# Designing a minibinder against a Bacillota cupin domain-containing protein

The target is a cupin domain-containing protein from Bacillota, possibly a single domain of it.

Target sequence: MKVVKRRQLEGQENLQPLRILISGKNNEKNDCLAGLAFLYPGQRIPSSGFLLHPTEEFLYVKSGTIRIETHKEWDVAEEGDLILMPPCEPHFNVNISDKQAELLWCRSSA

Starting binder: DLFKEYAALARLAEAYEKQLQKNPDPEVSKKLNAVYDRAGAIYEASPEIREEAVEELSKMTDEELDKFFEKALKQ

Here is the predicted structure of the unmutated complex.
Amino acid sequence: MKVVKRRQLEGQENLQPLRILISGKNNEKNDCLAGLAFLYPGQRIPSSGFLLHPTEEFLYVKSGTIRIETHKEWDVAEEGDLILMPPCEPHFNVNISDKQAELLWCRSSA
Amino acid sequence: DLFKEYAALARLAEAYEKQLQKNPDPEVSKKLNAVYDRAGAIYEASPEIREEAVEELSKMTDEELDKFFEKALKQ
Repeated sequence: MKVVKRRQLEGQENLQPLRILISGKNNEKNDCLAGLAFLYPGQRIPSSGFLLHPTEEFLYVKSGTIRIETHKEWDVAEEGDLILMPPCEPHFNVNISDKQAELLWCRSSA
Repeated sequence: DLFKEYAALARLAEAYEKQLQKNPDPEVSKKLNAVYDRAGAIYEASPEIREEAVEELSKMTDEELDKFFEKALKQ
């Protein structure tokens, strides 16, 4: 069992194009990747271009309102909504709310 | 094969993401962004590549991935 304490993430948020990426897993072959992302109002992640992941990703909007865009479509996820992103699907996120957005994300390790 | 390179780029992105979670590093962050940009260019030229790349990810050996890492992402 591993508990990742929120205060352990505070030092990373100012150095990345993404606000926070964390792993809450045991770092072995059946690992998952999970973490938090914080977006300022109007912030886009990544700042340009598109994210790419080799595995399916689940996103949960803990707070705020997020627009998610792929090359084919876009949709809006509000607080409490869950997003499923297919493997290898280029995408980006924008916080379209007037407050900081917080996302929980999870995917398996490839 | 372009779809094998696309699959390798997706895995390399994950490797850099894991590295950044352990140790924030601006140079690794720049390499990650370059990987995203290269994969984006491939996708724009051949959008159908995603489905082939997903299938290939389950078949690729570590040796095949190393070849693509060395060739495609030398910086």

Every structure and binding outcome described here is a computational prediction, not a measurement.

## Candidate 1: A10G/L20M

The starting binder is the first template, the design that a candidate is built from and compared with. On its helix 1, A10 rests against target L52 and P54, while L20 has no lasting target contact. What does A10G/L20M do?

Result: Predicted affinity decreases, and the template stays. The candidate cannot be placed reliably on the target. Glycine may remove useful packing and loosen the helix, but its effect cannot be separated from that of L20M.

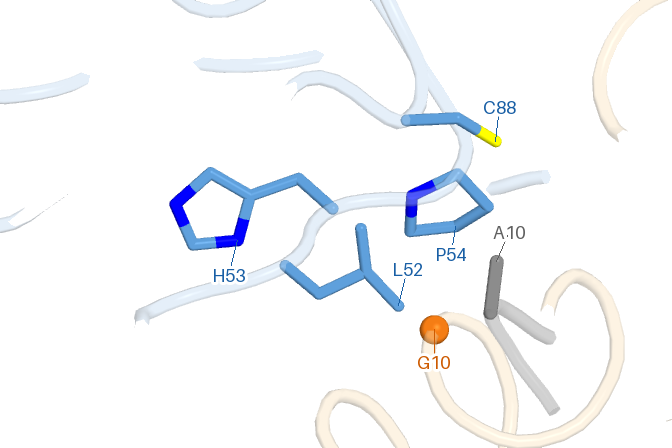
A10G beside target L52 and P54, with the old side chain gray, the new residue orange and target residues blue. The close-ups each come from a single predicted structure, whose polar contacts are dashed; the text counts only contacts that most of the models share.

## Candidate 2: E14S

Binder E14, on helix 1, forms a salt bridge with target R107, hydrogen-bonds to S109 and the A110 backbone, and touches L33 and P54. How does serine compare?

Result: E14S is predicted to weaken binding and is dropped. No dependable binding arrangement emerges. Serine is uncharged and probably too short to reach all of glutamate's partners.

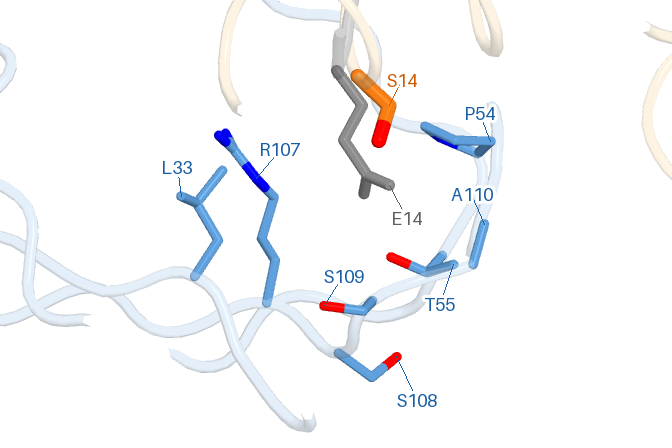
E14S among target L33, P54, R107, S109 and A110.

## Candidate 3: E17R

One helical turn along, binder E17 also makes a salt bridge with target R107. What follows from E17R?

Result: Predicted affinity decreases sharply, so E17 stays. The binder's placement is uncertain, but the likely cause is that an attraction to R107 becomes a repulsion between positive charges.

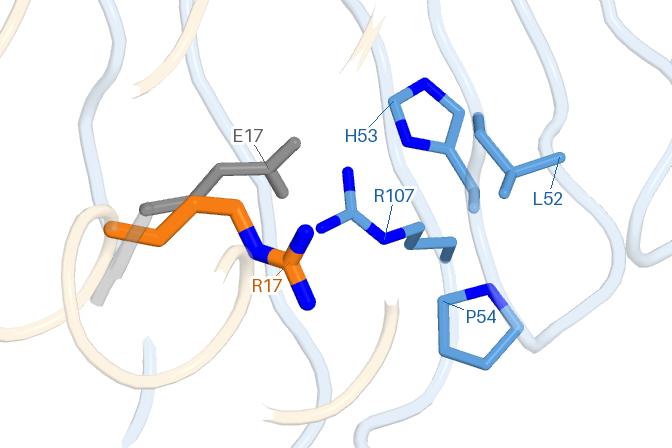
E17R laid onto the template's pose, near target P54 and R107.

## Candidate 4: Q21N/E44Q

Binder Q21, on helix 1, grazes target S23, and binder E44, on helix 2, lies against target H71. What happens when Q21N/E44Q shortens the first and neutralizes the second?

Result: This is a better predicted binder and becomes the template. N21 contacts target I20 and hydrogen-bonds to its backbone, Q44 stays against H71, and binder Y43 gains a hydrogen bond to target E89. These bonds may explain the gain, though neither substitution can be credited alone.

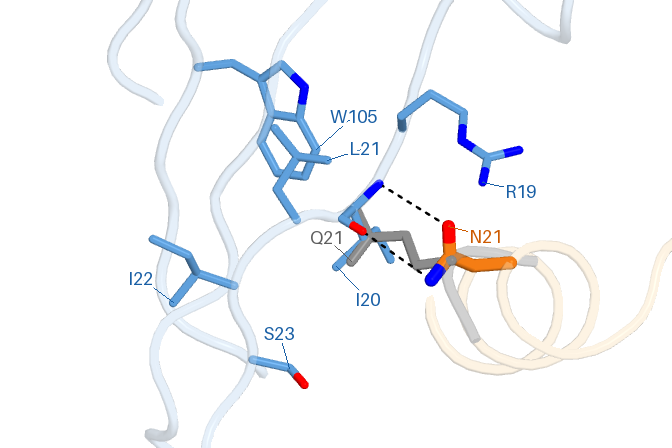
Q21N alongside target I20, L21 and S23.

## Candidate 5: A39F

Binder A39, on helix 2, only brushes target L52. How does a large aromatic side chain fare here?

Result: A39F is predicted to be very harmful and is not kept. With no trustworthy model of the complex, one can only infer that the ring crowds the target loop around L52.

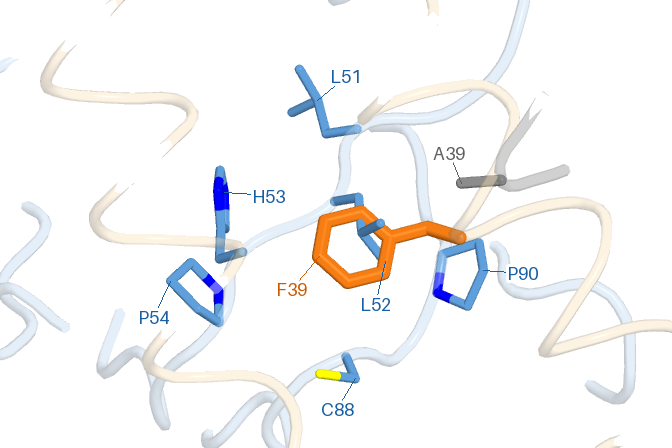
A39F laid onto the template's pose, near target L51, L52 and P90.

## Candidate 6: K22E

Binder K22, on helix 1, makes marginal contact with target N27. Does reversing its charge matter?

Result: K22E is predicted to be harmless but brings no gain, so the template stands. E22 has no persistent target contact, and binder N21 loses its hydrogen bond to target I20. This suggests that neither the lysine nor that bond is essential.

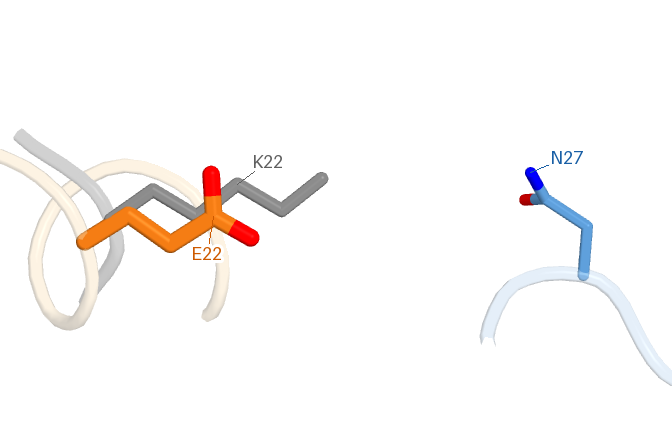
K22E with target N27.

## Candidate 7: F69Q

Binder F69 sits on helix 4, without any stable contact with the target. What is the effect of a polar glutamine here?

Result: Predicted affinity increases, and F69Q joins the template. Q69 has no stable target contact either, so the contacts do not explain the gain.

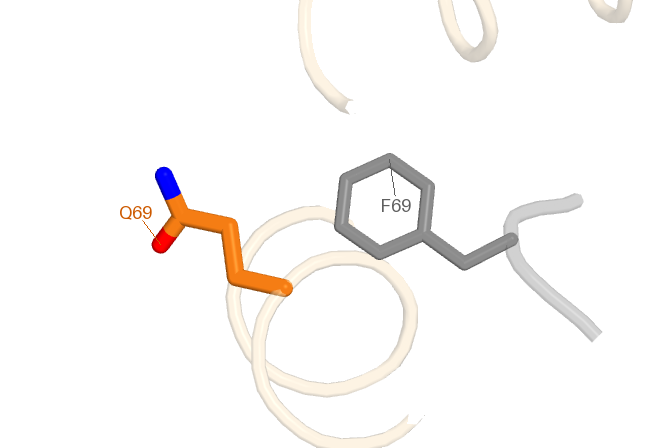
F69Q, with the old binder laid onto the new pose and no target residue close enough to draw.

## Candidate 8: E17K

Binder E17 still pairs with target R107. How does lysine, with its flexible chain and terminal amine, do in its place?

Result: The candidate is a far poorer predicted binder and is discarded. Its position on the target is unresolved. Lysine and arginine fare alike, supporting the inference that a positive charge is unwelcome opposite R107.

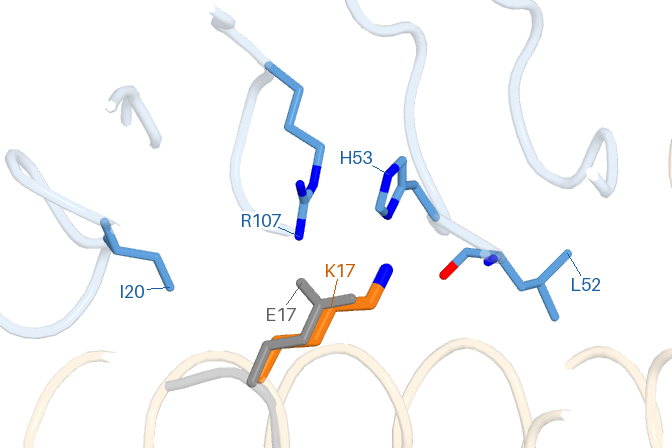
E17K laid onto the template's pose, near target I20 and R107.

## Candidate 9: L9V/Y43K

Binder L9, on helix 1, skims target L52. Binder Y43, on helix 2, lies against target H71 and P90 and hydrogen-bonds to E89. What does L9V/Y43K do?

Result: The pair is predicted to weaken binding greatly and is left behind. No convincing complex is modelled. Losing the aromatic ring is a plausible cause, but valine, which suits helices less well than leucine, may contribute.

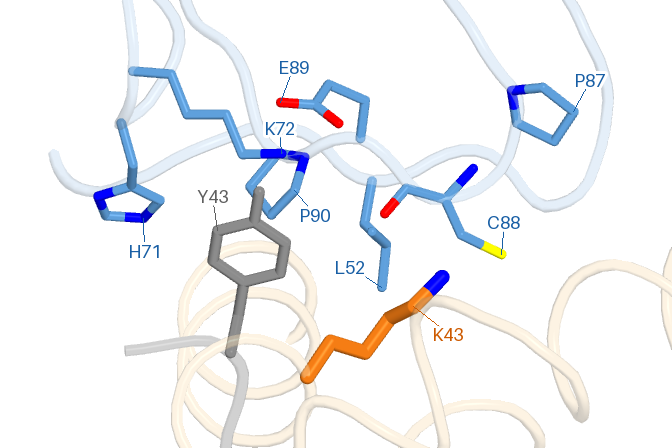
Y43K laid onto the template's pose, near target H71, K72, E89 and P90.

## Candidate 10: N21P/K22Y

Binder N21 touches target I20 and hydrogen-bonds to its backbone. In the current template, binder K22 lies against the like-charged target K25. How does N21P/K22Y compare?

Result: Predicted affinity decreases, and the template is unchanged. P21 touches target I20 and L21, and Y22 also meets L21, but the hydrogen bond is gone. Proline may also distort helix 1, outweighing any relief from charge repulsion, although the two effects are not separated.

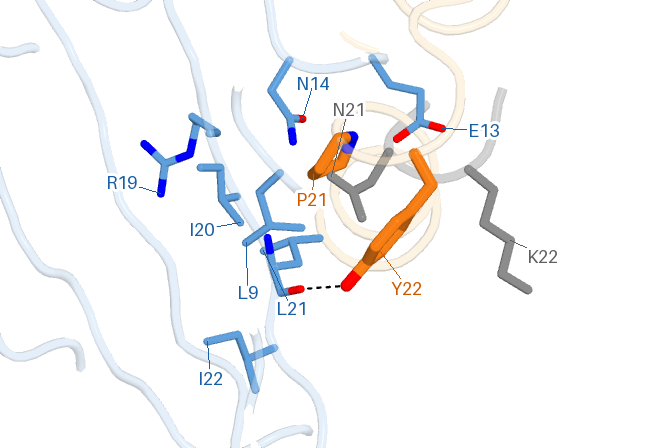
N21P/K22Y beside target I20 and L21.

## Candidate 11: Y36F/V54F

Binder Y36, on helix 2, covers target F50, L51 and L52, while binder V54, on helix 3, meets target P87 and C88. What if both become phenylalanine?

Result: Y36F/V54F is predicted to be very harmful, and neither substitution is kept. F36 touches target P46, F50 and L51 and makes a backbone hydrogen bond with F50, while F54 retains only P87. Binder D37 gains a hydrogen bond to target S48, but binder Y6 loses its bond to the C88 backbone, and binder R11 and Q44 leave target P54 and H71, respectively. Such scattered changes suggest that the binder shifts, perhaps to accommodate the bulk of F54.

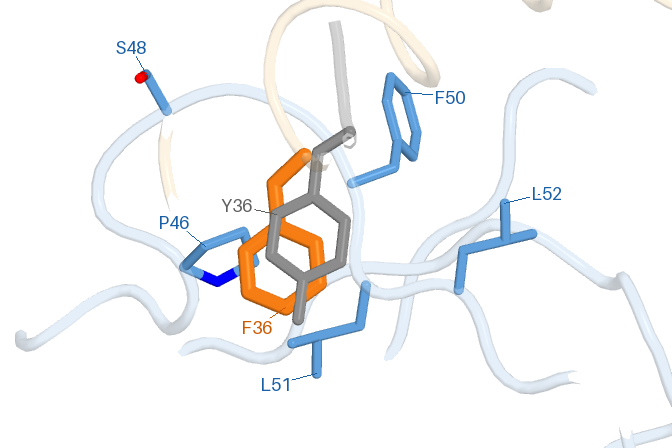
Y36F with target P46, S48, F50, L51 and L52.

## Candidate 12: Y43F

Binder Y43 sits against target H71 and P90 and hydrogen-bonds to E89. What comes of removing just its hydroxyl?

Result: Y43F gives a poorer predicted binder, so tyrosine stays. The ring still meets H71 and P90, but the E89 bond disappears, and binder Y36 loses contact with target L52. The hydroxyl appears to add something that ring packing cannot supply.

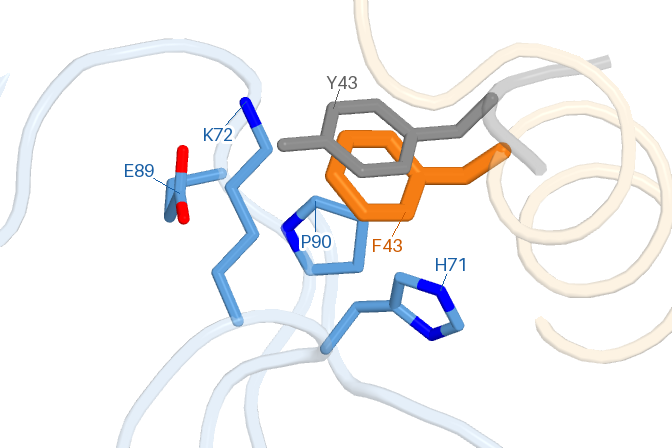
Y43F next to target H71, E89 and P90.

## Candidate 13: Y36E/L57V

Binder Y36 lies across target F50, L51 and L52, and binder L57, on helix 3, touches target P54. What happens with an acid at the first position and a smaller hydrophobic residue at the second?

Result: Y36E/L57V is predicted to strengthen binding and is carried forward. E36 only grazes the tyrosine's former partners, while V57 keeps P54. Binder Y6 and K18 gain packing with target C88 and N27, respectively, and binder S58 gains a backbone hydrogen bond with target K29, though binder R11 leaves P54. Smaller side chains may let the binder settle differently, but the credit belongs to the pair.

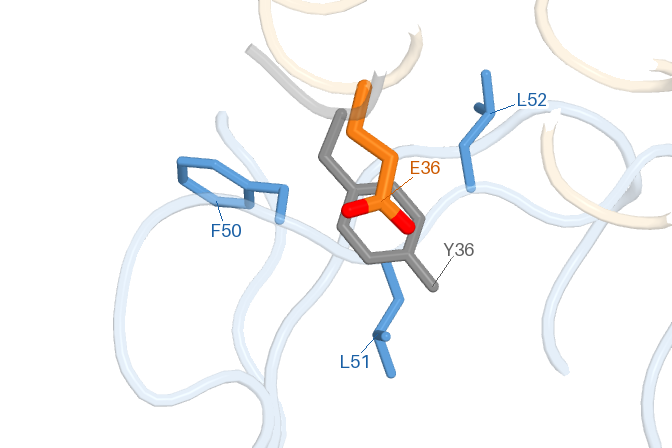
Y36E beside target F50, L51 and L52.

## Candidate 14: N21E/Y43E

Binder N21 hydrogen-bonds to the backbone of target I20, and binder Y43 engages target H71, E89 and P90. How does glutamate at both positions fare?

Result: Predicted affinity decreases steeply, and the template stays. The complex cannot be modelled with confidence. Y43E removes the ring and would put a negative charge near E89, a likely penalty, though N21E may share the blame.

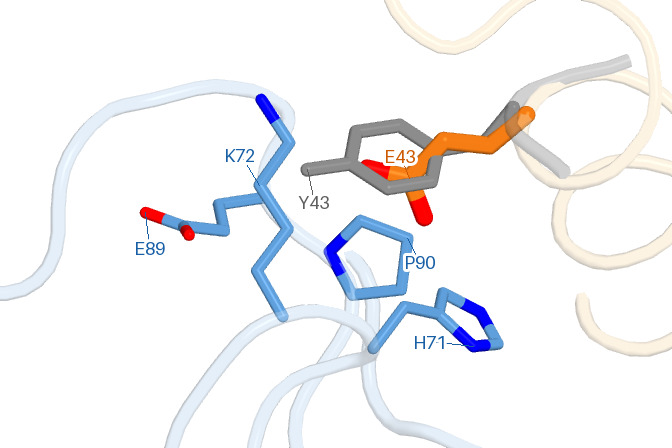
Y43E near target H71, K72, E89 and P90.

## Candidate 15: G40S

Binder G40, on helix 2, has no consistent contact with the target. What does adding a small polar side chain do?

Result: G40S is predicted to be helpful and enters the template. S40 touches and hydrogen-bonds to target H71, and binder Y43 gains packing against target E89. Serine seems to bridge a small gap, and replacing glycine may also steady the helix.

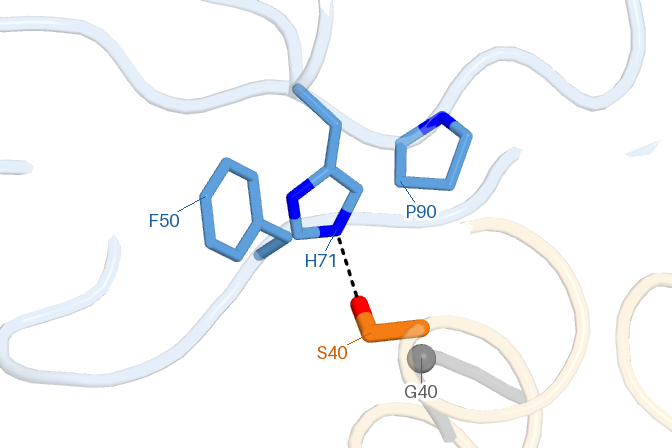
G40S with target F50, H71 and P90.

## Candidate 16: A39F

Binder A39 still just brushes target L52, but its neighbours on helix 2 now include E36 and S40. What does A39F do in this setting?

Result: The substitution is predicted to weaken binding and is not adopted. F39 reaches target F50, L52 and P90, and binder Y6 and V54 gain contact with target L52 and C88, respectively. However, S40 loses both its packing and its hydrogen bond with target H71, and binder Y43 no longer packs against target E89. In both templates, the ring probably takes up room that helix 2 needs to sit close to the target.

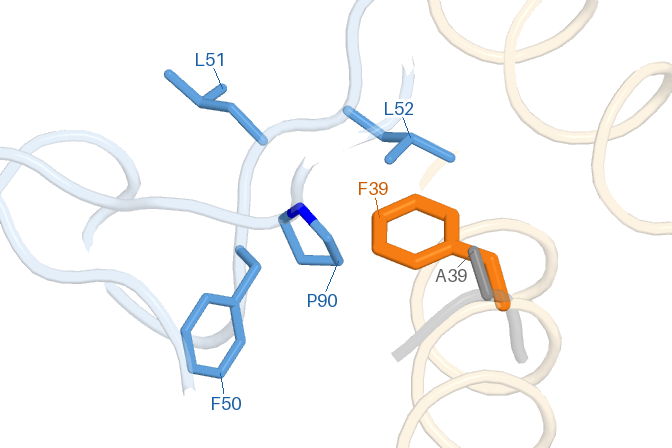
A39F among target F50, L51, L52 and P90.

## The final design

Candidate 15 is the best design overall and a far better predicted binder than the start. It carries Q21N/Y36E/G40S/E44Q/L57V/F69Q, and its interface is modelled with confidence.

Final sequence: DLFKEYAALARLAEAYEKQLNKNPDPEVSKKLNAVEDRASAIYQASPEIREEAVEEVSKMTDEELDKFQEKALKQ

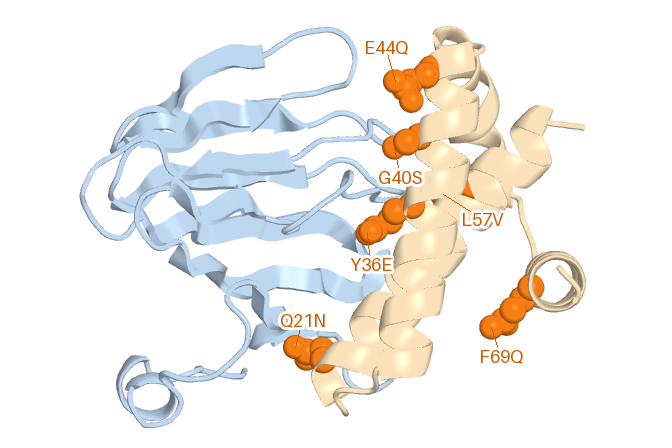
The whole final complex, with the target pale blue, the binder pale orange and side chains that differ from the start as orange spheres.

## What this target wants from a binder

On binder helix 1, the predictions favor glutamates at 14 and 17, both paired with target R107. Around them, binder A10 fits against target L52 and P54, while binder Y6, K18 and N21 hydrogen-bond to the target's C88 backbone, S109 and I20 backbone, respectively.

On helix 2, they favor tyrosine at 43, with its ring against target H71 and P90 and its hydroxyl available to E89. Serine at 40 and glutamine at 44 also meet H71, and position 39 does better small. Position 36 need not be aromatic, at least alongside V57.

On helix 3, the favored design has compact valines at 54 and 57 against target P87 and P54. Binder R50, never varied, forms a salt bridge with target E89. Away from the interface, glutamine is preferred to phenylalanine at 69 for reasons that remain unclear.

The predictions argue against a positive charge at 17, serine at 14, and phenylalanine at 39 or 43. Glycine at 10, proline or glutamate at 21, a charge at 43 and bulk at 54 also look risky, though each appears only alongside another substitution. Overall, they favor preserving the polar contacts around target R107, H71 and E89 over adding hydrophobic bulk.